Engineer: This site on a DUF2505 domain-containing protein from Sciscionella is lined with leucines, valines and prolines, interrupted by histidines and lysines. A binder has to cover that greasy surface without stranding the polar groups.

The target is: MARSIEHRTTFSADAKTVHDALVDKQFINAKLAKLGGPHAQLTEHRVDAAATRIHTKHGIPAQKLPGPVRALLGGDLTIVRTEEWRADGDGYRGEISVTVPNAPGALTGTSRITGAQGSSTQELRGEIKVSIPVVGSKVEESVSGHIIKLLDNEAAFLAEWLGSGE

The starting minibinder, of 87 residues, is: DDDDDYSIKLFAFMVLLKVVLSAFKAASKAIKSSKNKKTLEKKMNDLGDIFVDIGDAYLEDDEDEVEDLLEELEDAVEEILEIVENN

The two are predicted to dock like this:
């Protein structure tokens, strides 16, 4: 069963300014350095006439975990985030995915940026699905709370970036 | 800085998510063919509760509780893997 996520932020900048910052390599790398963890990487940034595509990969430092737990992890400790942004009417629409490779969990969602004349709103609507009988819904609910907190932090960082003379 | 601390905690929690999902995948596979179905379902539910409690402890910035719960998580994962191995 999937868990719905909704997140909404208002910015003191128009939709184009917000979108252009969100897809800017300099902004993305600054966000990764502050919020993406010690091994975050921008692995794809591709602009064409139809869309901007962004892939990031997030490594996870094992030294924060007890040795036996680290031994059980084995393999690749990565999370993959993808974003695809397009113009959509007078605003912008982003398709967003977060996956943990080789694990039964994913976040998918659509983000929209609308507004004009020095003000805009970004609204994400998505879902978290953990495809495990019995326990998936409690895990989905817990993860959704952490995702909302991350989205709050990312929105605050963008607001700071826009206010610092972008 | 509180924002930097939370980002580190979020990544630790996401690593634990991978551990938990891997144990769930192994248990779910074993359940399909197992005489231990009831026991595995209980252990999966217990592991899920520990994971949720770790997330709550991170949000409350309770490092001592996180350390205690990580020990419980480790034990719960090991119990599941032993049952799967002996299946």
């Amino acid at each position: 069963m999937a868990r719905s996520i909704e997140h909404r932020t208002t910015f003191s900048a128009d939709a184009k300014t917000v979108h252009d910052a969100l897809v800017d390599k300099q902004f993305i790398n600054a966000k990764l350095a502050k919020l993406g963890g010690p091994h975050a990487q921008l692995t794809e940034h591709r602009v064409d006439a139809a869309a901007t595509r962004i892939h990031t990969k997030h490594g996870i430092p094992a030294q924060k975990l007890p040795g036996p737990v680290r031994a059980l992890l084995g393999g690749d400790l990565t999370i993959v985030r993808t974003e695809e942004w397009r113009a959509d009417g007078d605003g912008y629409r982003g398709e967003i995915s977060v996956t943990v490779p080789n694990a039964p969990g994913a976040l998918t969602g659509t983000s929209r940026i609308t507004g004009a004349q020095g003000s805009s709103t970004q609204e994400l609507r998505g879902e978290i699905k953990v495809s495990i009988p019995v326990v998936g819904s409690k895990v989905e609910e817990s993860v959704s709370g952490h995702i909302i907190k991350l989205l709050d932090n990312e929105a605050a960082f963008l607001a700071e970036w826009l206010g610092s003379g972008e | 800085d509180d924002d930097d601390d939370y980002s580190i905690k979020l990544f630790a929690f996401m690593v634990l998510l991978k551990v938990v999902l891997s144990a769930f995948k192994a248990a779910s596979k074993a359940i399909k063919s197992s005489k231990n179905k009831k026991t595995l379902e209980k252990k999966m539910n217990d592991l899920g509760d520990i994971f949720v409690d770790i997330g709550d402890a991170y949000l409350e910035d309770d490092e001592d509780e996180v350390e205690d719960l990580l020990e419980e998580l480790e034990d719960a994962v090991e119990e599941i893997l032993e049952i799967v191995e002996n299946n």

Analyst: All structures and outcomes here are computed, with each effect drawn from comparing predictions rather than measurements. The binder's first helix supplies most of the interface, with support from the second and third. Each variant mutates the working design, meaning the best binder so far.

Engineer: How does E85M compare with the start?

Analyst: It probably matches it. Neither glutamate nor methionine at this third-helix position keeps contact with the target, so the start remains the working design.

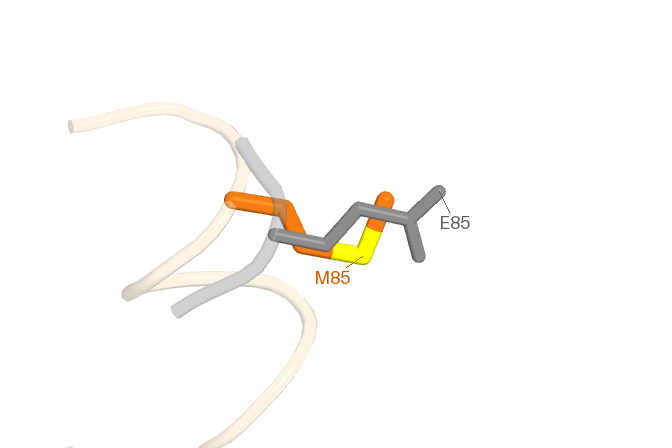
E85M has no target residue near enough to draw; close-ups show old side chains in gray, new ones in orange and target residues in blue. Only one of the repeated predictions is pictured each time, with dashes for its possible hydrogen bonds; the text goes by what most predictions agree on, which may be fewer bonds.

Engineer: Are M14V and L21F together expected to raise or lower affinity?

Analyst: Neither is expected, so they are dropped. In the first helix, valine 14 still meets target I79, while phenylalanine 21 keeps target P104 and trades A103 for I132. Both positions seem to allow some variation in hydrophobic shape.

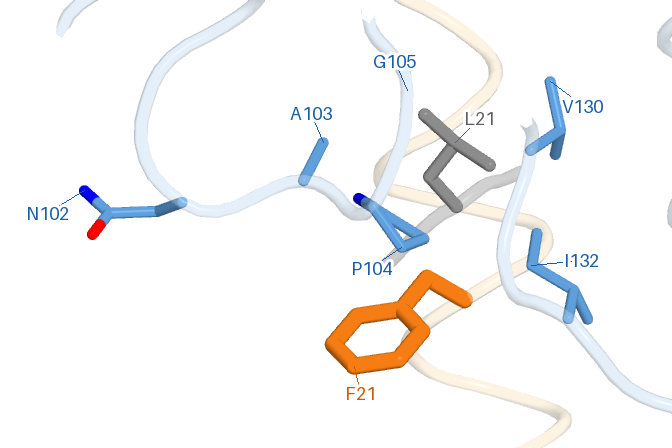
L21F beside target A103, P104, V130 and I132.

Engineer: Is F11L with V15E an improvement?

Analyst: No, it is a predicted step backward. Leucine 11 keeps target H58 and I60 and adds I79, but loses G36 and G37. Glutamate 15 leaves target I60 and L65 for L77 and a hydrogen bond to the T78 backbone. A charge among hydrophobic groups may be costly, though either mutation could be responsible.

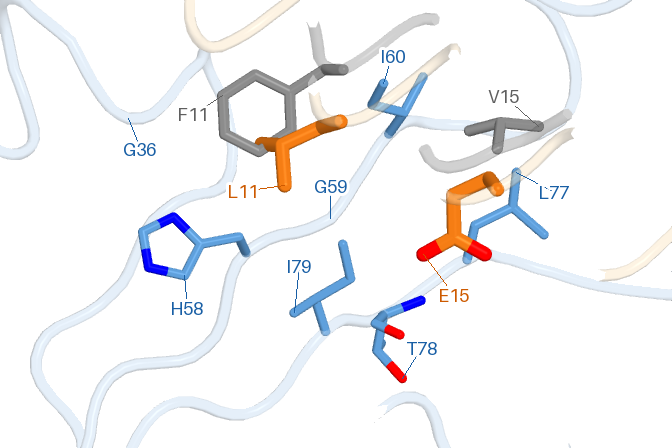
F11L and V15E with target H58, I60, L77 and T78.

Engineer: How would the binder fare with Y6D and V15T?

Analyst: Likely on par, so the working design stands. Aspartate 6 gives up the tyrosine's hydrogen bond to target H146 and its contact with K149, while threonine 15 moves from target I60 and L65 to L77. Binder L10 picks up target K149, which may partly compensate.

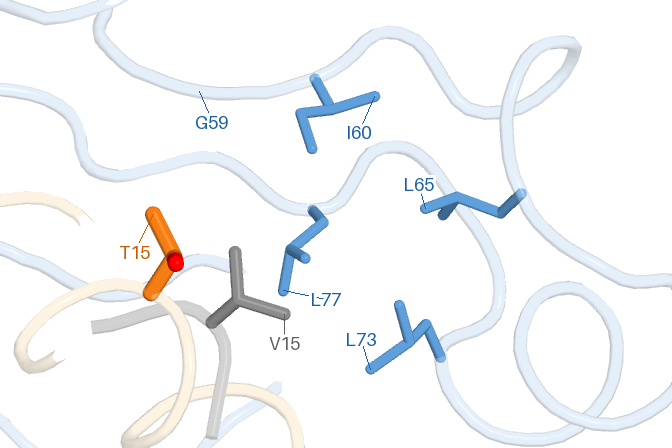
V15T among target I60, L65, L73 and L77.

Engineer: Evaluate F13R against the working design.

Analyst: It probably underperforms. This first-helix phenylalanine rests against target H146. Arginine keeps that contact and hydrogen-bonds to target S142 and H146, but binder Y6 loses its own bond to that histidine. The new bonds may not repay the cost of taking a charge out of water.

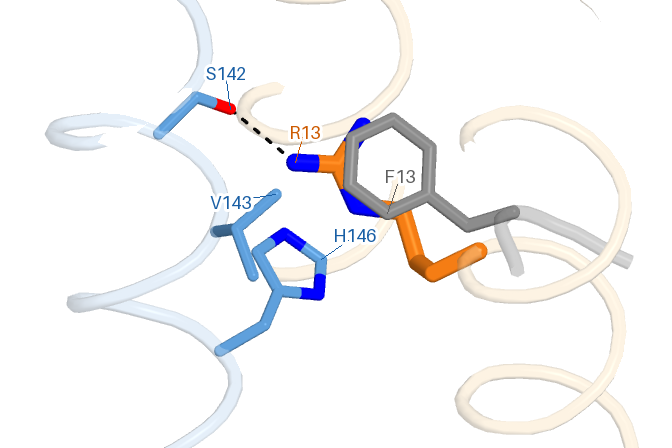
F13R beside target S142, V143 and H146.

Engineer: What should F11H, S22M and F24Y do to affinity?

Analyst: They are expected to enhance it, and all three join the working design. Histidine 11 gives up target G37 and I60 but hydrogen-bonds to H58 and the L35 backbone. Further along the helix, methionine 22 reaches target L72 and A103, where serine had no steady partner. Tyrosine 24 preserves the ring's contacts with target I132, V135 and V139. Polar pairing and added hydrophobic coverage could both help, but their shares are unknown.

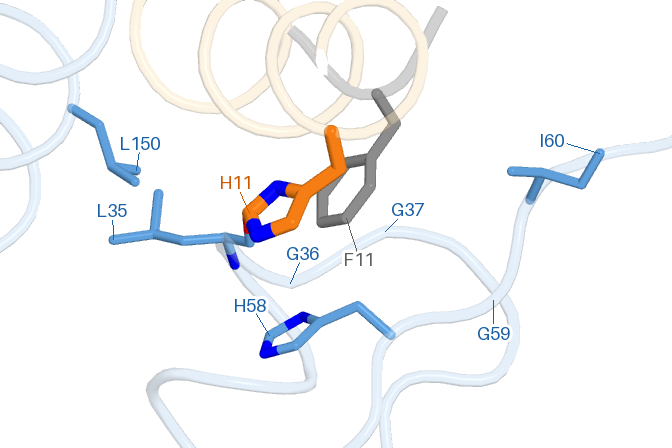
F11H with target L35, G36, H58 and I60.

Engineer: Do D4S, I8M and L59F improve on that?

Analyst: No, the prediction is worse. Near the binder's N-terminus, serine 4 loses the salt bridge to target K34, although methionine 8 sits more fully against target G37 and P38. In the second helix, phenylalanine 59 keeps target H146 but loses K149. The missing charge pair is one plausible cause.

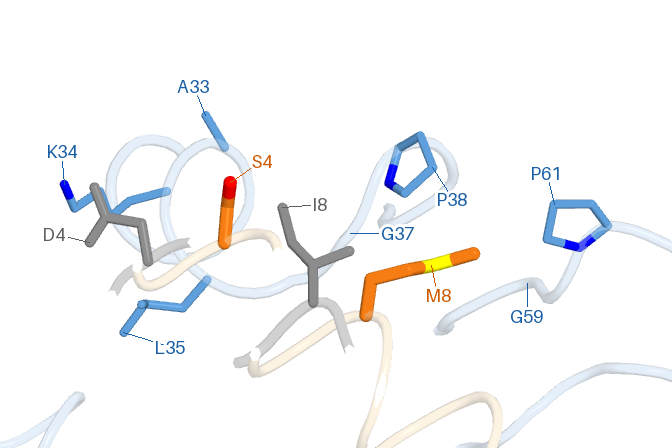
I8M and D4S near target K34, G37 and P38.

Engineer: Suppose the binder carries F13Y and D56Q.

Analyst: It likely fares about the same, and neither is kept. Tyrosine 13 stays against target H146 and adds a hydrogen bond to S142, while position 56 loses only a glancing touch on target H146. Keeping the six-membered ring may be what preserves the fit.

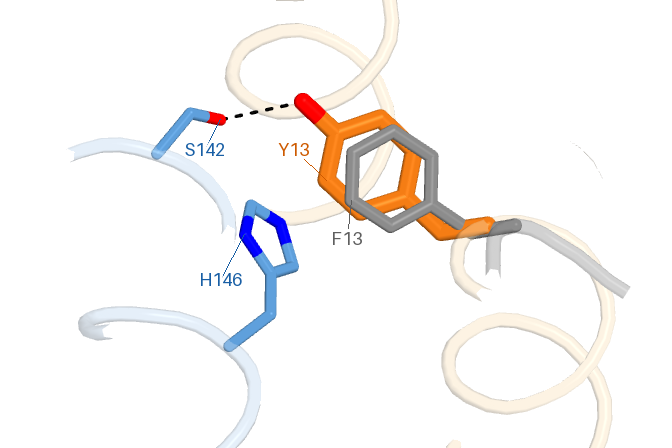
F13Y beside target S142 and H146.

Engineer: How does L17F with N45E compare?

Analyst: It probably outperforms the working design, and both mutations carry forward. Leucine 17 in the first helix touches target V143, whereas phenylalanine spans V139 too. Glutamate 45 in the second helix loses the asparagine's contact with target V135 and hydrogen bond to K138. Fuller coverage of the valines is a tempting explanation, but no variant isolates it.

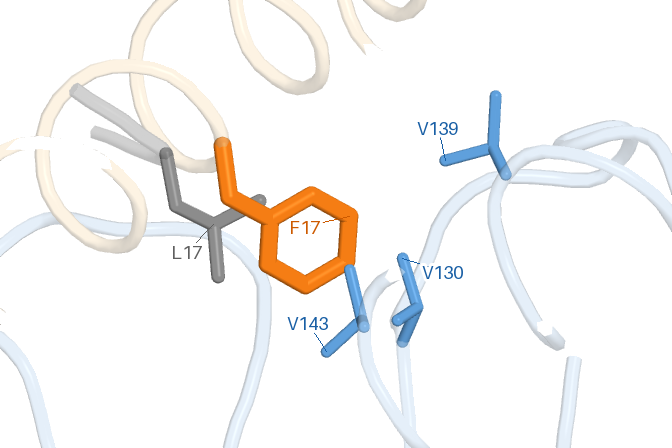
L17F with target V130, V139 and V143.

Engineer: Should D3Q, G48L and L81W strengthen or weaken binding?

Analyst: They are expected to weaken it greatly. Glutamine 3 now grazes target K34. Leucine 48 presses on target V135 and V139, where glycine only brushes V139, and tryptophan 81 expands a faint contact with target L72 to cover P68 as well. Meanwhile binder V15 and K18 lose target L73 and A103, respectively. Bulk on the supporting helices may disturb the seating of the first.

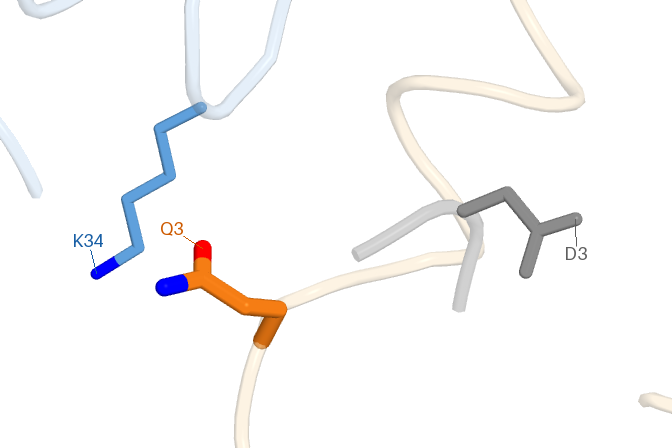
D3Q near target K34, with the old binder laid onto the new pose.

Engineer: Is L21V with K25Y a step forward?

Analyst: No, it is predicted to be a large step back. Valine 21 loses target V130 and gains A103. One helical turn along, tyrosine 25 meets target P104 in place of the lysine's I132. The fit between these target loops may suffer, through either mutation or both.

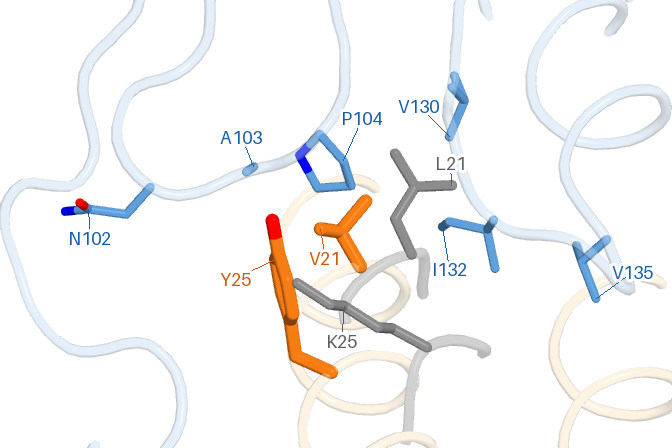
L21V and K25Y among target A103, P104, V130 and I132.

Engineer: How would H11Q with V84I fare?

Analyst: Likely on par, so nothing changes. Glutamine 11 replaces the histidine's contacts with target G36, H58 and I60 with a hydrogen bond to the G36 backbone, suggesting that another neutral polar group can serve here. Position 84 in the third helix has no steady target contact either way.

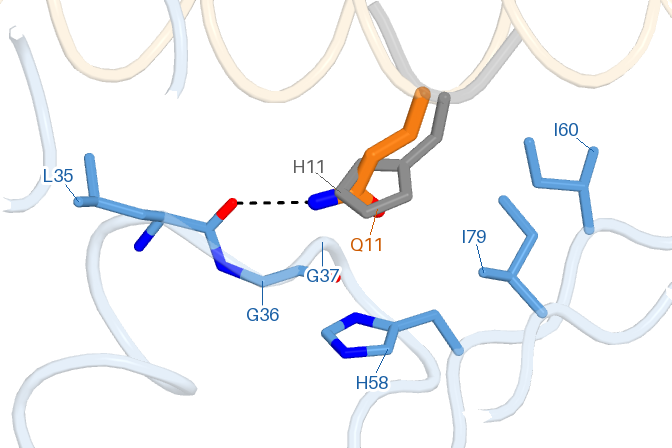
H11Q beside target G36, H58 and I60.

Engineer: Assess F13I together with K25R.

Analyst: The pair probably underperforms by a wide margin. Isoleucine 13 retains target H146 but loses the ring's reach to S142 and V143, and binder Y6 loses its hydrogen bond to target H146. Arginine 25 leaves target I132 for P104 and the N102 backbone. This variant alone cannot apportion the damage.

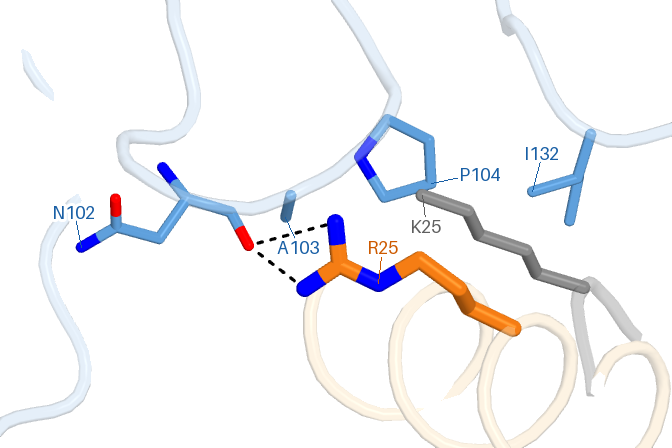
K25R with target N102, A103, P104 and I132.

Engineer: Which way should K25Y and G55Y move affinity?

Analyst: It is expected to fall sharply. In the working design, K25 lies against target I132 and the backbone of binder G55 hydrogen-bonds to target H146. The variant cannot be placed reliably, so its contacts offer no explanation. A tyrosine might crowd the close approach that glycine allows, but that is conjecture.

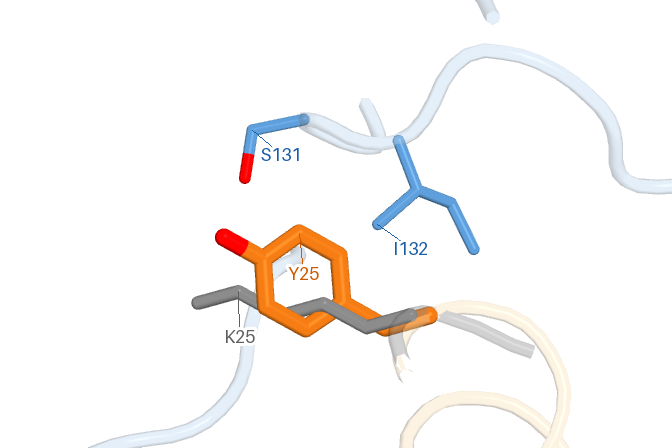
K25Y near target S131 and I132, with the variant laid onto the earlier design's pose.

Engineer: Does F13H with S28M improve the working design?

Analyst: No, it is predicted to be far worse. Histidine 13 hydrogen-bonds to target H146 but loses S142 and V143, and the bond from binder Y6 disappears again. Late in the first helix, methionine 28 trades the serine's contact with target P133 for light touches on I132 and V134. Histidine may be too small or polar at 13, though S28M could contribute.

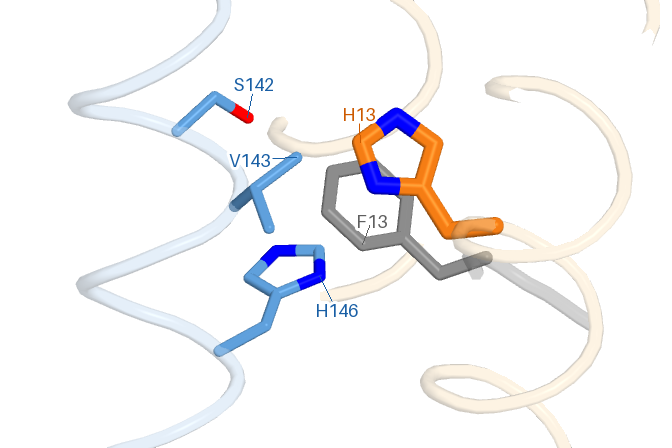
F13H beside target S142, V143 and H146.

Engineer: What if the binder carries K25R alone?

Analyst: It likely does better, and the mutation is kept. Arginine lies against target I132 just as lysine does, so the local contacts do not explain the gain. At the far end of the helix, binder D3 and S7 gain hydrogen bonds to target N153, with S7 releasing the target's L35 backbone. This points to F13I as the liability in the earlier pair, although the arginine sits differently there.

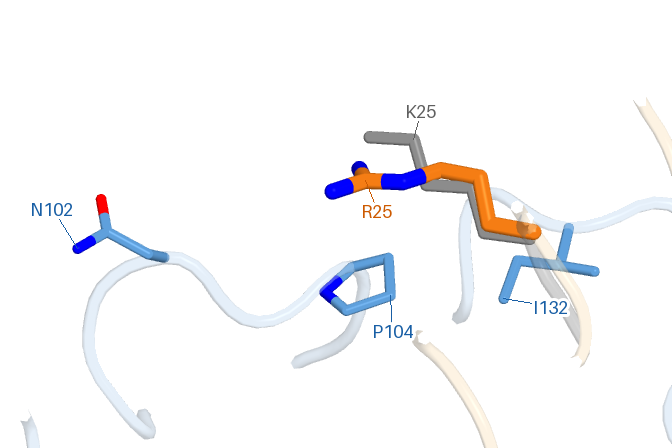
K25R with target N102, P104 and I132.

Engineer: How do S7L, V66A and E85M compare with that?

Analyst: They probably underperform and are dropped. Leucine 7 touches target L35 and N153 but cannot make the serine's side-chain hydrogen bond. Binder D3 and H11 also lose their bonds to target N153 and H58. Positions 66 and 85 stay off the interface, making S7L the likeliest cause, though an effect on the fold is possible.

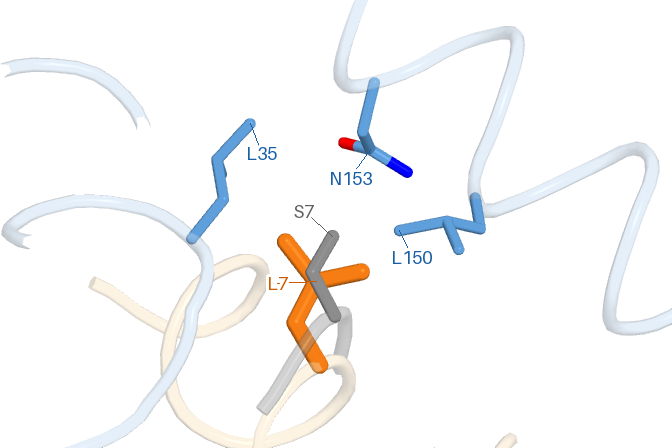
S7L beside target L35, L150 and N153.

Engineer: Which design comes out best overall?

Analyst: The one carrying F11H, L17F, S22M, F24Y, K25R and N45E. It is predicted to be far better than the start, with a confidently modelled interface.

Its sequence is: DDDDDYSIKLHAFMVLFKVVLMAYRAASKAIKSSKNKKTLEKKMEDLGDIFVDIGDAYLEDDEDEVEDLLEELEDAVEEILEIVENN

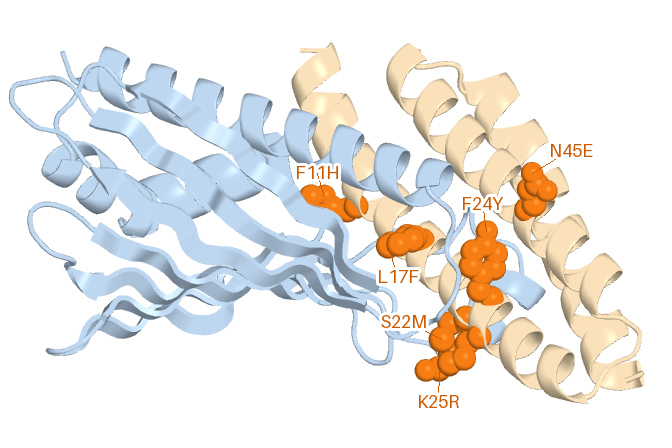
The final complex, with the target pale blue, the binder pale orange and side chains that differ from the start as orange spheres.

Engineer: What does this target want from a binder?

Analyst: The predictions favor a largely hydrophobic first helix. That means phenylalanine or tyrosine at 13 against target H146, phenylalanine at 17 over target V139 and V143, leucine or phenylalanine at 21 by target P104, and an aromatic at 24 with arginine at 25 along target I132. Binder M14, V15 and V19 extend the greasy face, supported by F51 and V52 in the second helix.

Around it, the favored design pairs polar groups: binder D4 with target K34, binder S7 with target N153, binder H11 with target H58, and binder D49 with target K138. Glutamine also appears acceptable at 11. Binder M22 and E45 have no steady contact in the final model, so their value is uncertain.

The predictions disfavor arginine at 13. With less certainty, because the mutations come in combinations, they also argue against isoleucine or histidine there, leucine at 7, glutamate at 15, valine at 21, tyrosine at 25, and bulky replacements for glycines 48 and 55.